The starting design was an antibody Fv set against a cupin 2 conserved barrel domain protein from Betaproteobacteria, with its heavy chain (HC) and light chain (LC) spread across the target's strands and neighboring loops.

Target sequence: MTLLKFFLIAFVLVLPQHGHADDSRKHYYTDIPGIEANVLIKTTTSWNGAKLPSYGEGQPEITIIRYRFAPGASIPMHMHPVINAGVLLQGELHIFTKTGEKISLKAGEPLVELFKEWHYGSNPGVEPVDLIVVYAGTVGTPLTIREK

Starting design: VH: QVQLQQSDAELVKPGASVKISCKASGYTSTRIEEHWAKQKPEQGLEWIGYIQPSRGTTKYNEKFKGKATLTADKSSSTAYMQLNSLTSEDSAVYFCKRYLASHWGQGTTLTVSS VL: DIQMTQSPASLSVSVGETVTITCRASENIRNEVAWYQQKQGKSPQLLVYASNHLLDGVPSRFSGSGSGTQYSLKINSLQSEDFGSYYCQHDLSDISTFGGGTRLEIK

Structure prediction before any mutation:
């Protein structure tokens, strides 16, 4: 005669631990009336998808430059040994790499520029380009190295 | 570096639709235009259009408006081209490519046969 | 839209010759021109971008030139591996166009 044994398994519901998740709105003050914030870019990569380096050692030196490119103007092939990013205020900027990649940057758009990769920039349009660039460098490191 | 991998060749009947995929790997970015081109056997290249995934903008060659629809899935780094109302004139190899860059997909052969 | 007229449509030449292929745009395209080589059954390969910038790894016998509405690809001292099809492309505006192509054949 086989005895069937029934046992009750108490099922304990584990509720999520009560705590605050990070509210990213507080980092941008969008929880405060009268303040608006639009993230233009948040990235670990430059515009072609290459991973940005770690921040360097040494005394930081921030340089902010406003560039204006007349229609048809271009910058020769160069590279940046420092992390740099910018925002295009006016016009359209075309940037090419030696591997044949291109970005067409339109007014209002951010740019996280290539780090230690050769590139060439031009204004092919009929409007001037107006661009602000922030270079996050260190004392003694040049912002730009031109190709010979 | 970037690599573009397209979906396999398709054999379809007239009047059908197809959706060709182009997956980017390596250095990927939603900020670079993904372009499409058509090439019939023994013929030249024909530009179809582009999509820029982060802007969500598309531009088309007038000849392909209504024929082709370009979309992208940013999370998978994959661009798509849908071709509708297929006829024998749509039989071709279709390429995806980064802008003017060297990075072309391997091509997808479409055969429309009754 | 900007039209690209490429010439010649075909060219029969011998190894060692110099070849010039031209593209004429219907408007000023401000050096936004690329040149591609395509071998039969293969995807096109970039040779020159931005009118005159040679892609790394492309032999120096290739060169691009031009401005405004007229652009050229030159191949000095042609080699046996240079036979195939060549295309120009512009992308100055948000609309792009390929040239009609040039088939380069052995004489």
């Amino acid at each position: 005669m086989t005895l069937l044994k029934f046992f009750l398994i108490a099922f304990v519901l584990v509720l999520p631990q009560h705590g605050h998740a990070d509210d990213s709105r507080k980092h941008y003050y969008t929880d405060i009336p009268g303040i608006e914030a639009n993230v233009l870019i948040k990235t670990t990569t430059s515009w072609n998808g290459a991973k940005l380096p770690s921040y360097g050692e040494g005394q930081p030196e921030i340089t902010i430059i406003r560039y204006r490119f007349a229609p048809g103007a271009s910058i020769p092939m160069h590279m940046h040994p420092v992390i740099n990013a910018g925002v295009l205020l006016q016009g359209e900027l075309h940037i090419f790499t030696k591997t044949g990649e291109k970005i067409s940057l339109k007014a209002g758009e951010p740019l996280v520029e290539l780090f230690k990769e050769w590139h060439y920039g031009s204004n092919p349009g009929v409007e001037p380009v107006d661009l602000i660039v922030v270079y996050a460098g260190t004392v003694g490191t040049p912002l730009t190295i031109r190709e010979k | 570096q970037v690599q573009l991998q397209q979906s396999d060749a398709e054999l379809v009947k007239p009047g059908a639709s197809v959706k060709i995929s182009c997956k980017a790997s390596g250095y990927t970015s939603t900020r670079i235009e993904e372009h499409w081109a058509k090439q019939k056997p023994e013929q030249g290249l024909e530009w179809i259009g582009y999509i820029q995934p982060s802007r969500g903008t598309t531009k088309y060659n007038e000849k392909f408006k209504g024929k082709a629809t370009l979309t992208a899935d940013k999370s998978s780094s994959t661009a798509y081209m849908q071709l509708n109302s297929l006829t024998s004139e749509d039989s071709a190899v279709y390429f995806c490519k980064r802008y003017l860059a060297s990075h072309w997909g391997q091509g997808t052969t479409l055969t429309v046969s009754s | 839209d900007i039209q690209m007229t490429q010439s010649p449509a075909s060219l029969s030449v011998s190894v060692g010759e110099t070849v010039t292929i031209t593209c004429r745009a219907s408007e000023n395209i401000r050096n936004e021109v690329a040149w591609y080589q395509q071998k039969q059954g293969k995807s096109p390969q970039l040779l020159v971008y931005a009118s005159n910038h040679l892609l790394d790894g492309v032999p120096s016998r290739f060169s691009g030139s031009g401005s405004g509405t007229q652009y050229s690809l030159k191949i000095n001292s042609l080699q046996s591996e240079d036979f195939g099809s060549y295309y120009c492309q512009h992308d100055l505006s948000d609309i792009s166009t390929f040239g009609g192509g040039t088939r380069l054949e052995i004489k």

All structures and outcomes here were computed, and none was checked by experiment. Numbering runs sequentially along each chain, not by an antibody scheme, and residues without an HC or LC prefix belong to the target.

HC CDR-H1 lay along the loop from Trp47 to Ala50, CDR-H2 faced Ser104 and Glu109, and CDR-H3 met Thr99, Gly100 and Lys102. The light chain covered His94, Phe96, Tyr120 and Pro124. Each design was made from the best so far, the incumbent, and compared with it.

The first design combined HC Thr28Arg with LC Arg30Lys, His53Asp and Asp91Asn, and came out far behind in the prediction. LC Arg30 had hydrogen-bonded to the backbone of Pro124 and Gly125, and LC His53 had rested on Tyr120. HC Thr28 had only grazed Asn48 and Gly49, as LC Asp91 had His94 and Lys102. The variant could not be placed reliably, so the cause remained open.

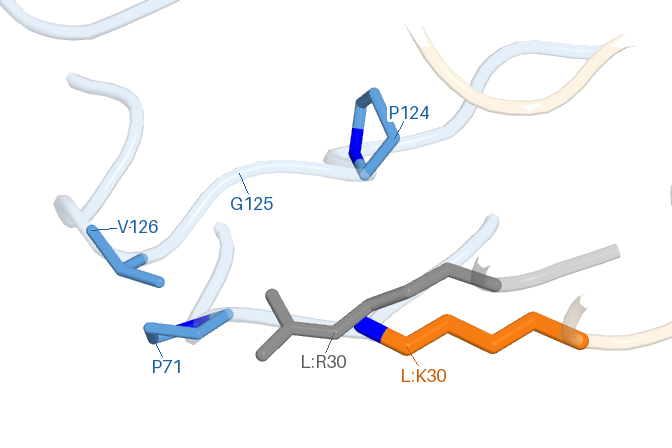
LC Arg30Lys near Pro124 and Gly125, with the old side chain gray, the new one orange and target residues blue. Dashes in these pictures mark polar contacts in a single prediction; the description keeps to bonds found in a majority of the models.

HC Arg31Gln with LC Ser93Asn left predicted affinity about unchanged. The glutamine kept the arginine's contact with Ile103 and its hydrogen bond to the Pro110 backbone, though it lost Ile41, suggesting that this CDR-H1 position needed no charge. Neither residue at LC 93 engaged the target steadily.

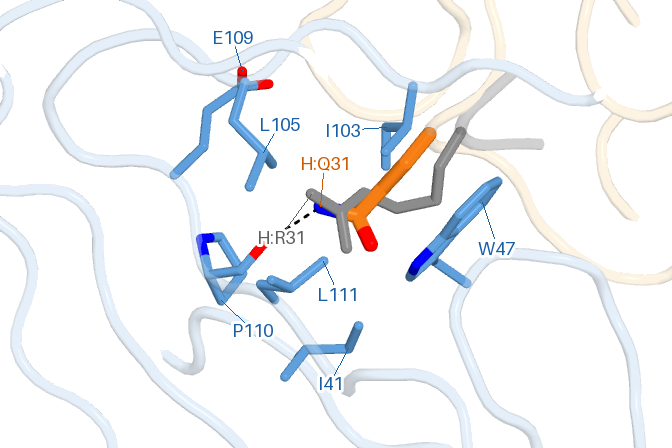
HC Arg31Gln among Ile41, Ile103 and Pro110.

For LC Leu92Phe and Asp94Thr, both in CDR-L3, the predicted effect was negative. Phenylalanine lay against Pro124 as leucine had, but the neutral threonine made no lasting contact. Losing the aspartate's salt bridge to Lys106 plausibly cost more than was gained by removing a negative charge near Glu92.

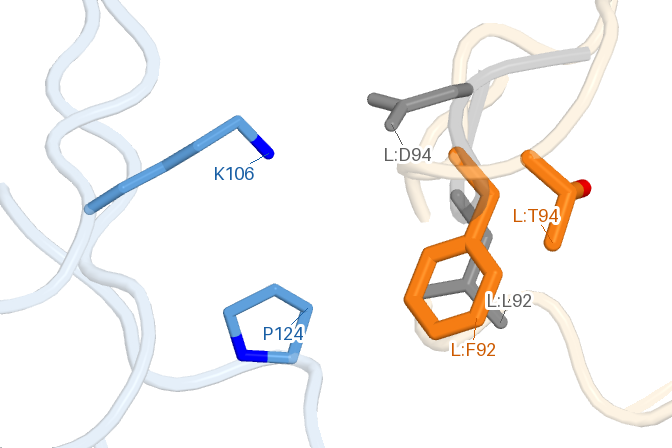
LC Leu92Phe and Asp94Thr with Pro124 and Lys106.

The calculation was indifferent to HC Tyr27Leu with LC Leu55Ile. HC Leu27 added Asn48 to the tyrosine's contacts with Gly49 and Ala50, and LC Ile55 still covered Thr99. Elsewhere, HC Ala101 gained contact with Glu101 while LC Asp56 lost Lys98. Both edited sites apparently tolerated another hydrophobic shape.

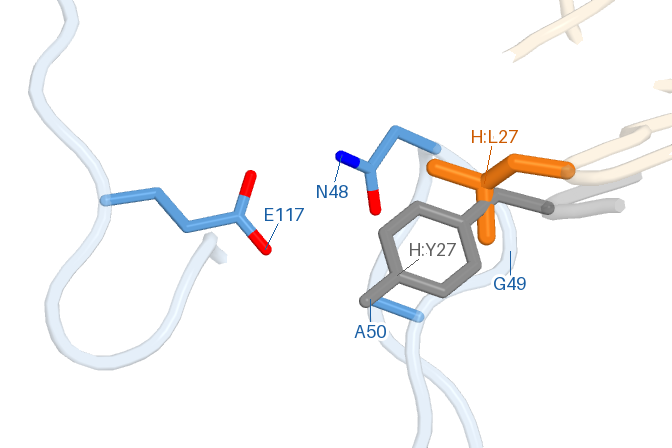
HC Tyr27Leu beside Asn48, Gly49 and Ala50.

LC Leu55Gln with Asp94Tyr was strongly disfavored by the calculation, which found no dependable binding arrangement. The pair put a polar amide where leucine had met Thr99 and removed the carboxylate paired with Lys106. Either change could have been responsible.

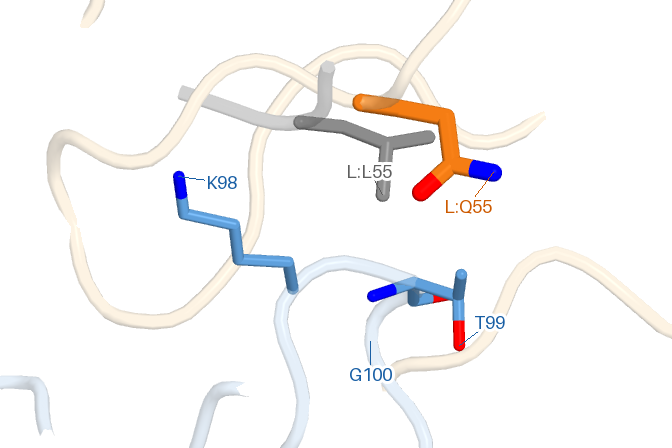
LC Leu55Gln near Lys98, Thr99 and Gly100.

A design carrying HC Arg55Ser and LC Glu32Tyr, Asp91Glu and Asp94Asn was predicted to bind far worse. It removed the charges that had paired HC Arg55 with Glu109, LC Glu32 with Lys102, and LC Asp94 with Lys106. LC Glu32 had also hydrogen-bonded to His94. The combined loss was a plausible explanation, although the pose was too uncertain to confirm it.

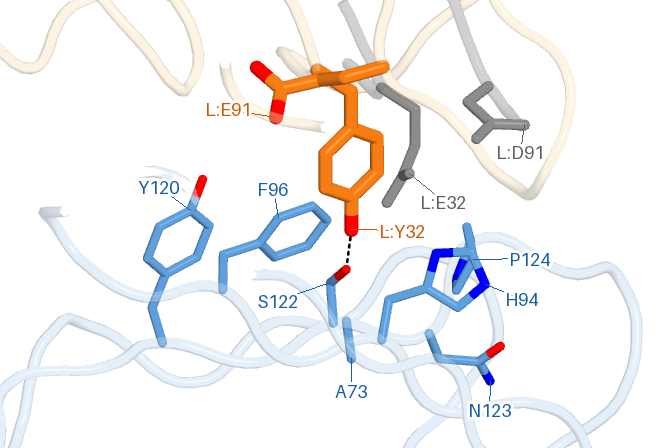
LC Glu32Tyr and Asp91Glu near His94, Phe96 and Pro124.

HC Arg31Asn, Tyr99Asn, Ala101Leu and Ser102Ala together finished level with the incumbent in the prediction. HC Asn31 lost the bond to Pro110 and only brushed its neighbors. In CDR-H3, HC Asn99 bonded to the backbone of Lys102, HC Leu101 lay along Gly100 to Lys102, and the main-chain bond to Gly100 passed from HC 101 to HC 102. Gains and losses may have canceled.

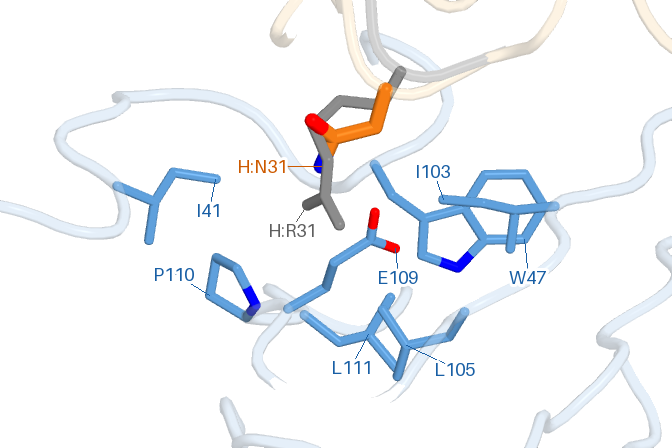
HC Arg31Asn near Ile41, Ile103 and Pro110.

Predicted affinity decreased sharply with HC His103Lys and LC Ala50Trp, His53Tyr and Asp94Gln. HC His103 had been marginal, near Thr99 and Glu101. LC Ala50 had just reached Tyr120, so tryptophan may have crowded that spot, but the salt bridge to Lys106 was also removed. Without a trustworthy pose, these possibilities could not be separated.

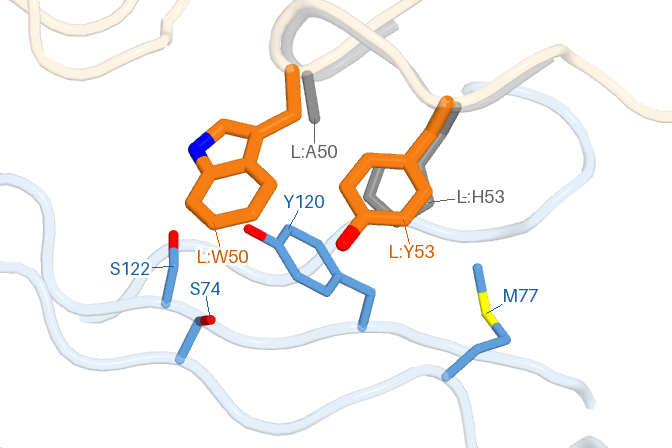
LC Ala50Trp and His53Tyr, overlaid on the earlier design's pose, near Met77 and Tyr120.

HC Tyr27Lys with LC Leu92Val came out ahead in the prediction and became the incumbent. The lysine lay along Asn48, Gly49 and Ala50, as leucine had, but also formed a salt bridge with Glu101. Its hydrocarbon stem and charged tip thus seemed to suit both parts of the site. The smaller LC Val92 only skimmed His94 and Pro124, while LC Arg30 gained contact with Gly72, so the credit could not go to lysine alone.

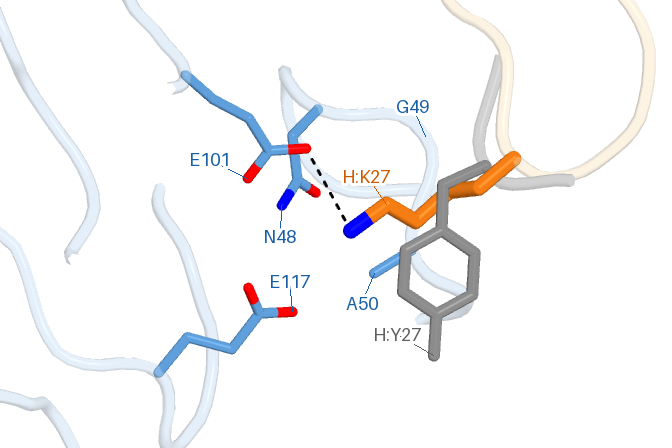
HC Tyr27Lys with Asn48, Gly49, Ala50 and Glu101.

HC Lys27Tyr with LC Arg30Asn was disfavored by the calculation. The restored tyrosine touched only Ala50 and gave up the bridge to Glu101, while the short asparagine kept Pro124 but lost Gly72. Both losses suggested that reach mattered, and HC Lys27 and LC Arg30 stayed.

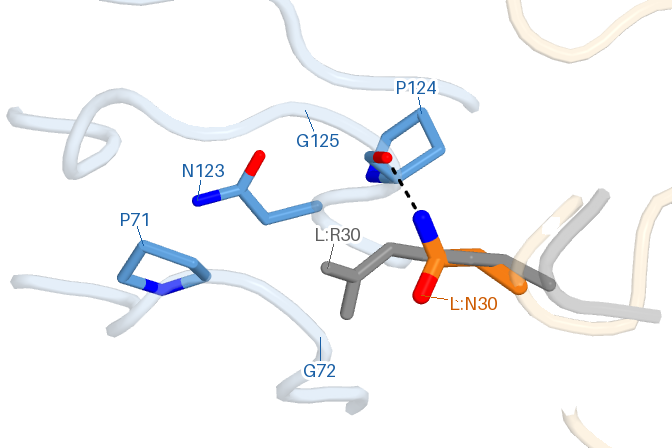
LC Arg30Asn near Gly72 and Pro124.

With LC Ala50Val and His53Trp, predicted affinity increased, and both replacements were carried forward. These CDR-L2 positions had each been touching Tyr120. Valine now also reached Phe96, and the broad indole of tryptophan extended to Met77. Together they probably buried more of this hydrophobic patch.

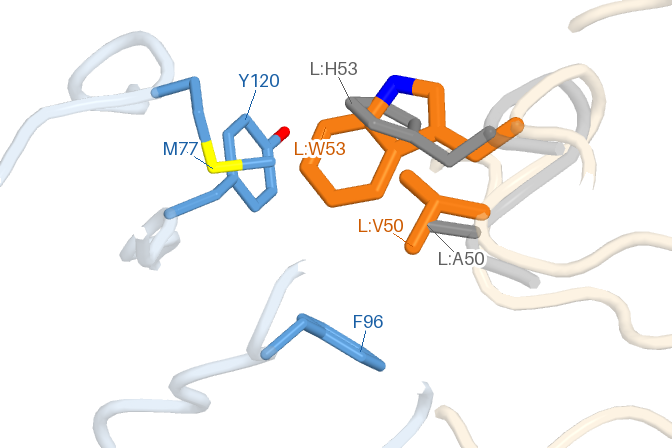
LC His53Trp and Ala50Val against Met77, Phe96 and Tyr120.

HC Gln52Arg with LC Tyr49His made no clear predicted difference, and the incumbent stood. HC Arg52 gained a salt bridge to Glu109 and a bond to the Ser104 backbone, but HC Arg55 lost its own bond there. In the framework, LC Tyr49 had leaned on Phe96 and bonded to the backbone of Thr97, Lys98 and Gly100. Histidine lost Phe96 and, of those bonds, kept only the one to Thr97, perhaps offsetting any gain.

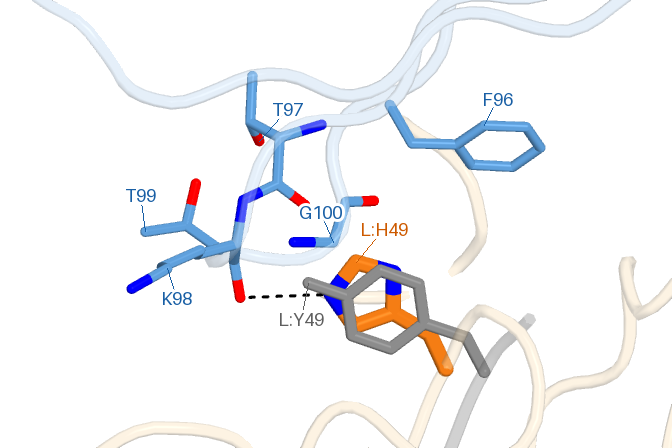
LC Tyr49His beside Phe96, Thr97, Lys98 and Gly100.

The design with HC Ser29Gln and Arg31Gly fell behind in the prediction. Glutamine moved the serine's backbone hydrogen bond from Trp47 to Asn48, and glycine forfeited the bond to Pro110. HC Lys27 also lost contact with Asn48 and Ala50. A shifted or more flexible CDR-H1 may have outweighed the new contacts, which included a salt bridge from HC Glu33 to Lys106.

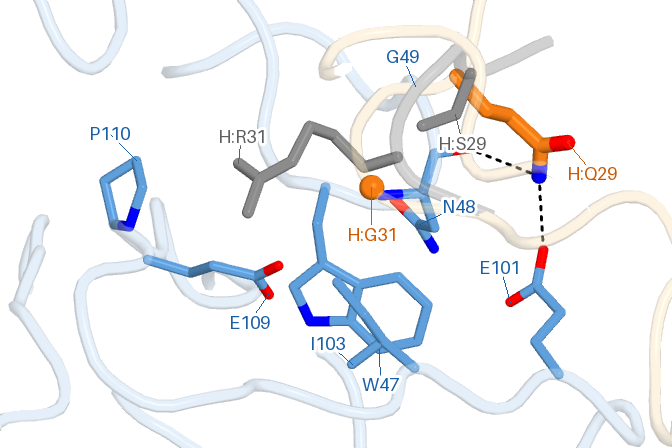
HC Ser29Gln and Arg31Gly near Trp47, Asn48, Ile103 and Pro110.

For HC Arg31Gln and Leu100Ser with LC Ser93Asn and Ile95His, the predicted effect was positive, and the design became the incumbent. HC Gln31 left Pro110 to settle against Ile41 and Trp47 and bond to the Ser46 backbone. HC Ser100 gave up leucine's packing on Phe96 and Lys102, and LC His95, like isoleucine, made no steady contact. The main chain of LC Asn93 and LC Asp94 now bonded to Glu92, while HC Glu33 paired with Lys106. Because the replacements at HC 31 and LC 93 had been neutral earlier, the gain probably depended on the accompanying changes or those accumulated since.

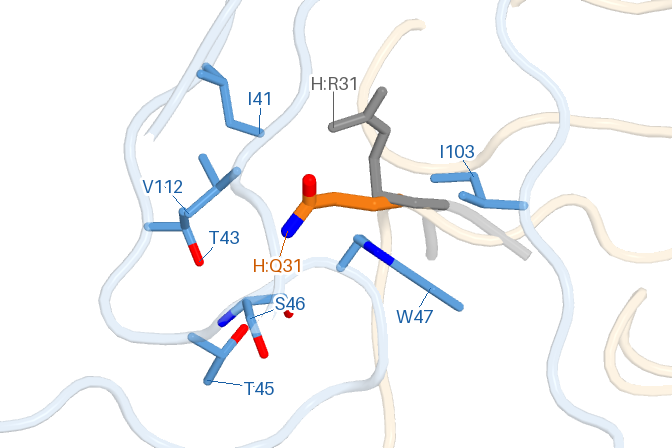
HC Arg31Gln among Ile41, Ser46 and Trp47.

That design was the best overall, with a confidently modeled interface, and was predicted to bind far better than the start. It carried HC Tyr27Lys, Arg31Gln and Leu100Ser, and LC Ala50Val, His53Trp, Leu92Val, Ser93Asn and Ile95His.

Final design: VH: QVQLQQSDAELVKPGASVKISCKASGKTSTQIEEHWAKQKPEQGLEWIGYIQPSRGTTKYNEKFKGKATLTADKSSSTAYMQLNSLTSEDSAVYFCKRYSASHWGQGTTLTVSS VL: DIQMTQSPASLSVSVGETVTITCRASENIRNEVAWYQQKQGKSPQLLVYVSNWLLDGVPSRFSGSGSGTQYSLKINSLQSEDFGSYYCQHDVNDHSTFGGGTRLEIK

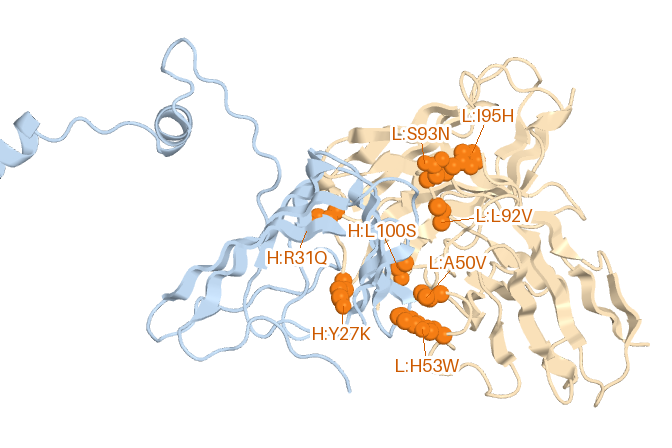
The final complex, with the target pale blue, the binder pale orange and side chains that differ from the start as orange spheres.

The predictions favored hydrophobic cover over Met77, Phe96 and Tyr120, supplied by a compact valine at LC 50 and a large tryptophan at LC 53, with LC Tyr49 and an aliphatic residue at LC 55 alongside. Around this patch they favored complementary charges: HC Lys27 for Glu101, LC Asp91 for Lys102, and LC Asp94 and HC Glu33 for Lys106. LC Glu32 supplied hydrogen bonds to His94 and Ser122, the long LC Arg30 spanned Gly72 and Pro124, and the polar HC Ser29 and HC Gln31 held the backbone around Trp47.

The clearest thing to avoid was replacing LC Asp94, since every design that did so was predicted to bind worse. Designs that replaced LC Arg30 or LC Asp91, made LC 55 polar, or put tryptophan at LC 50 or glycine at HC 31 also fell behind. No replacement was tested alone, so these preferences remained inferences from combinations.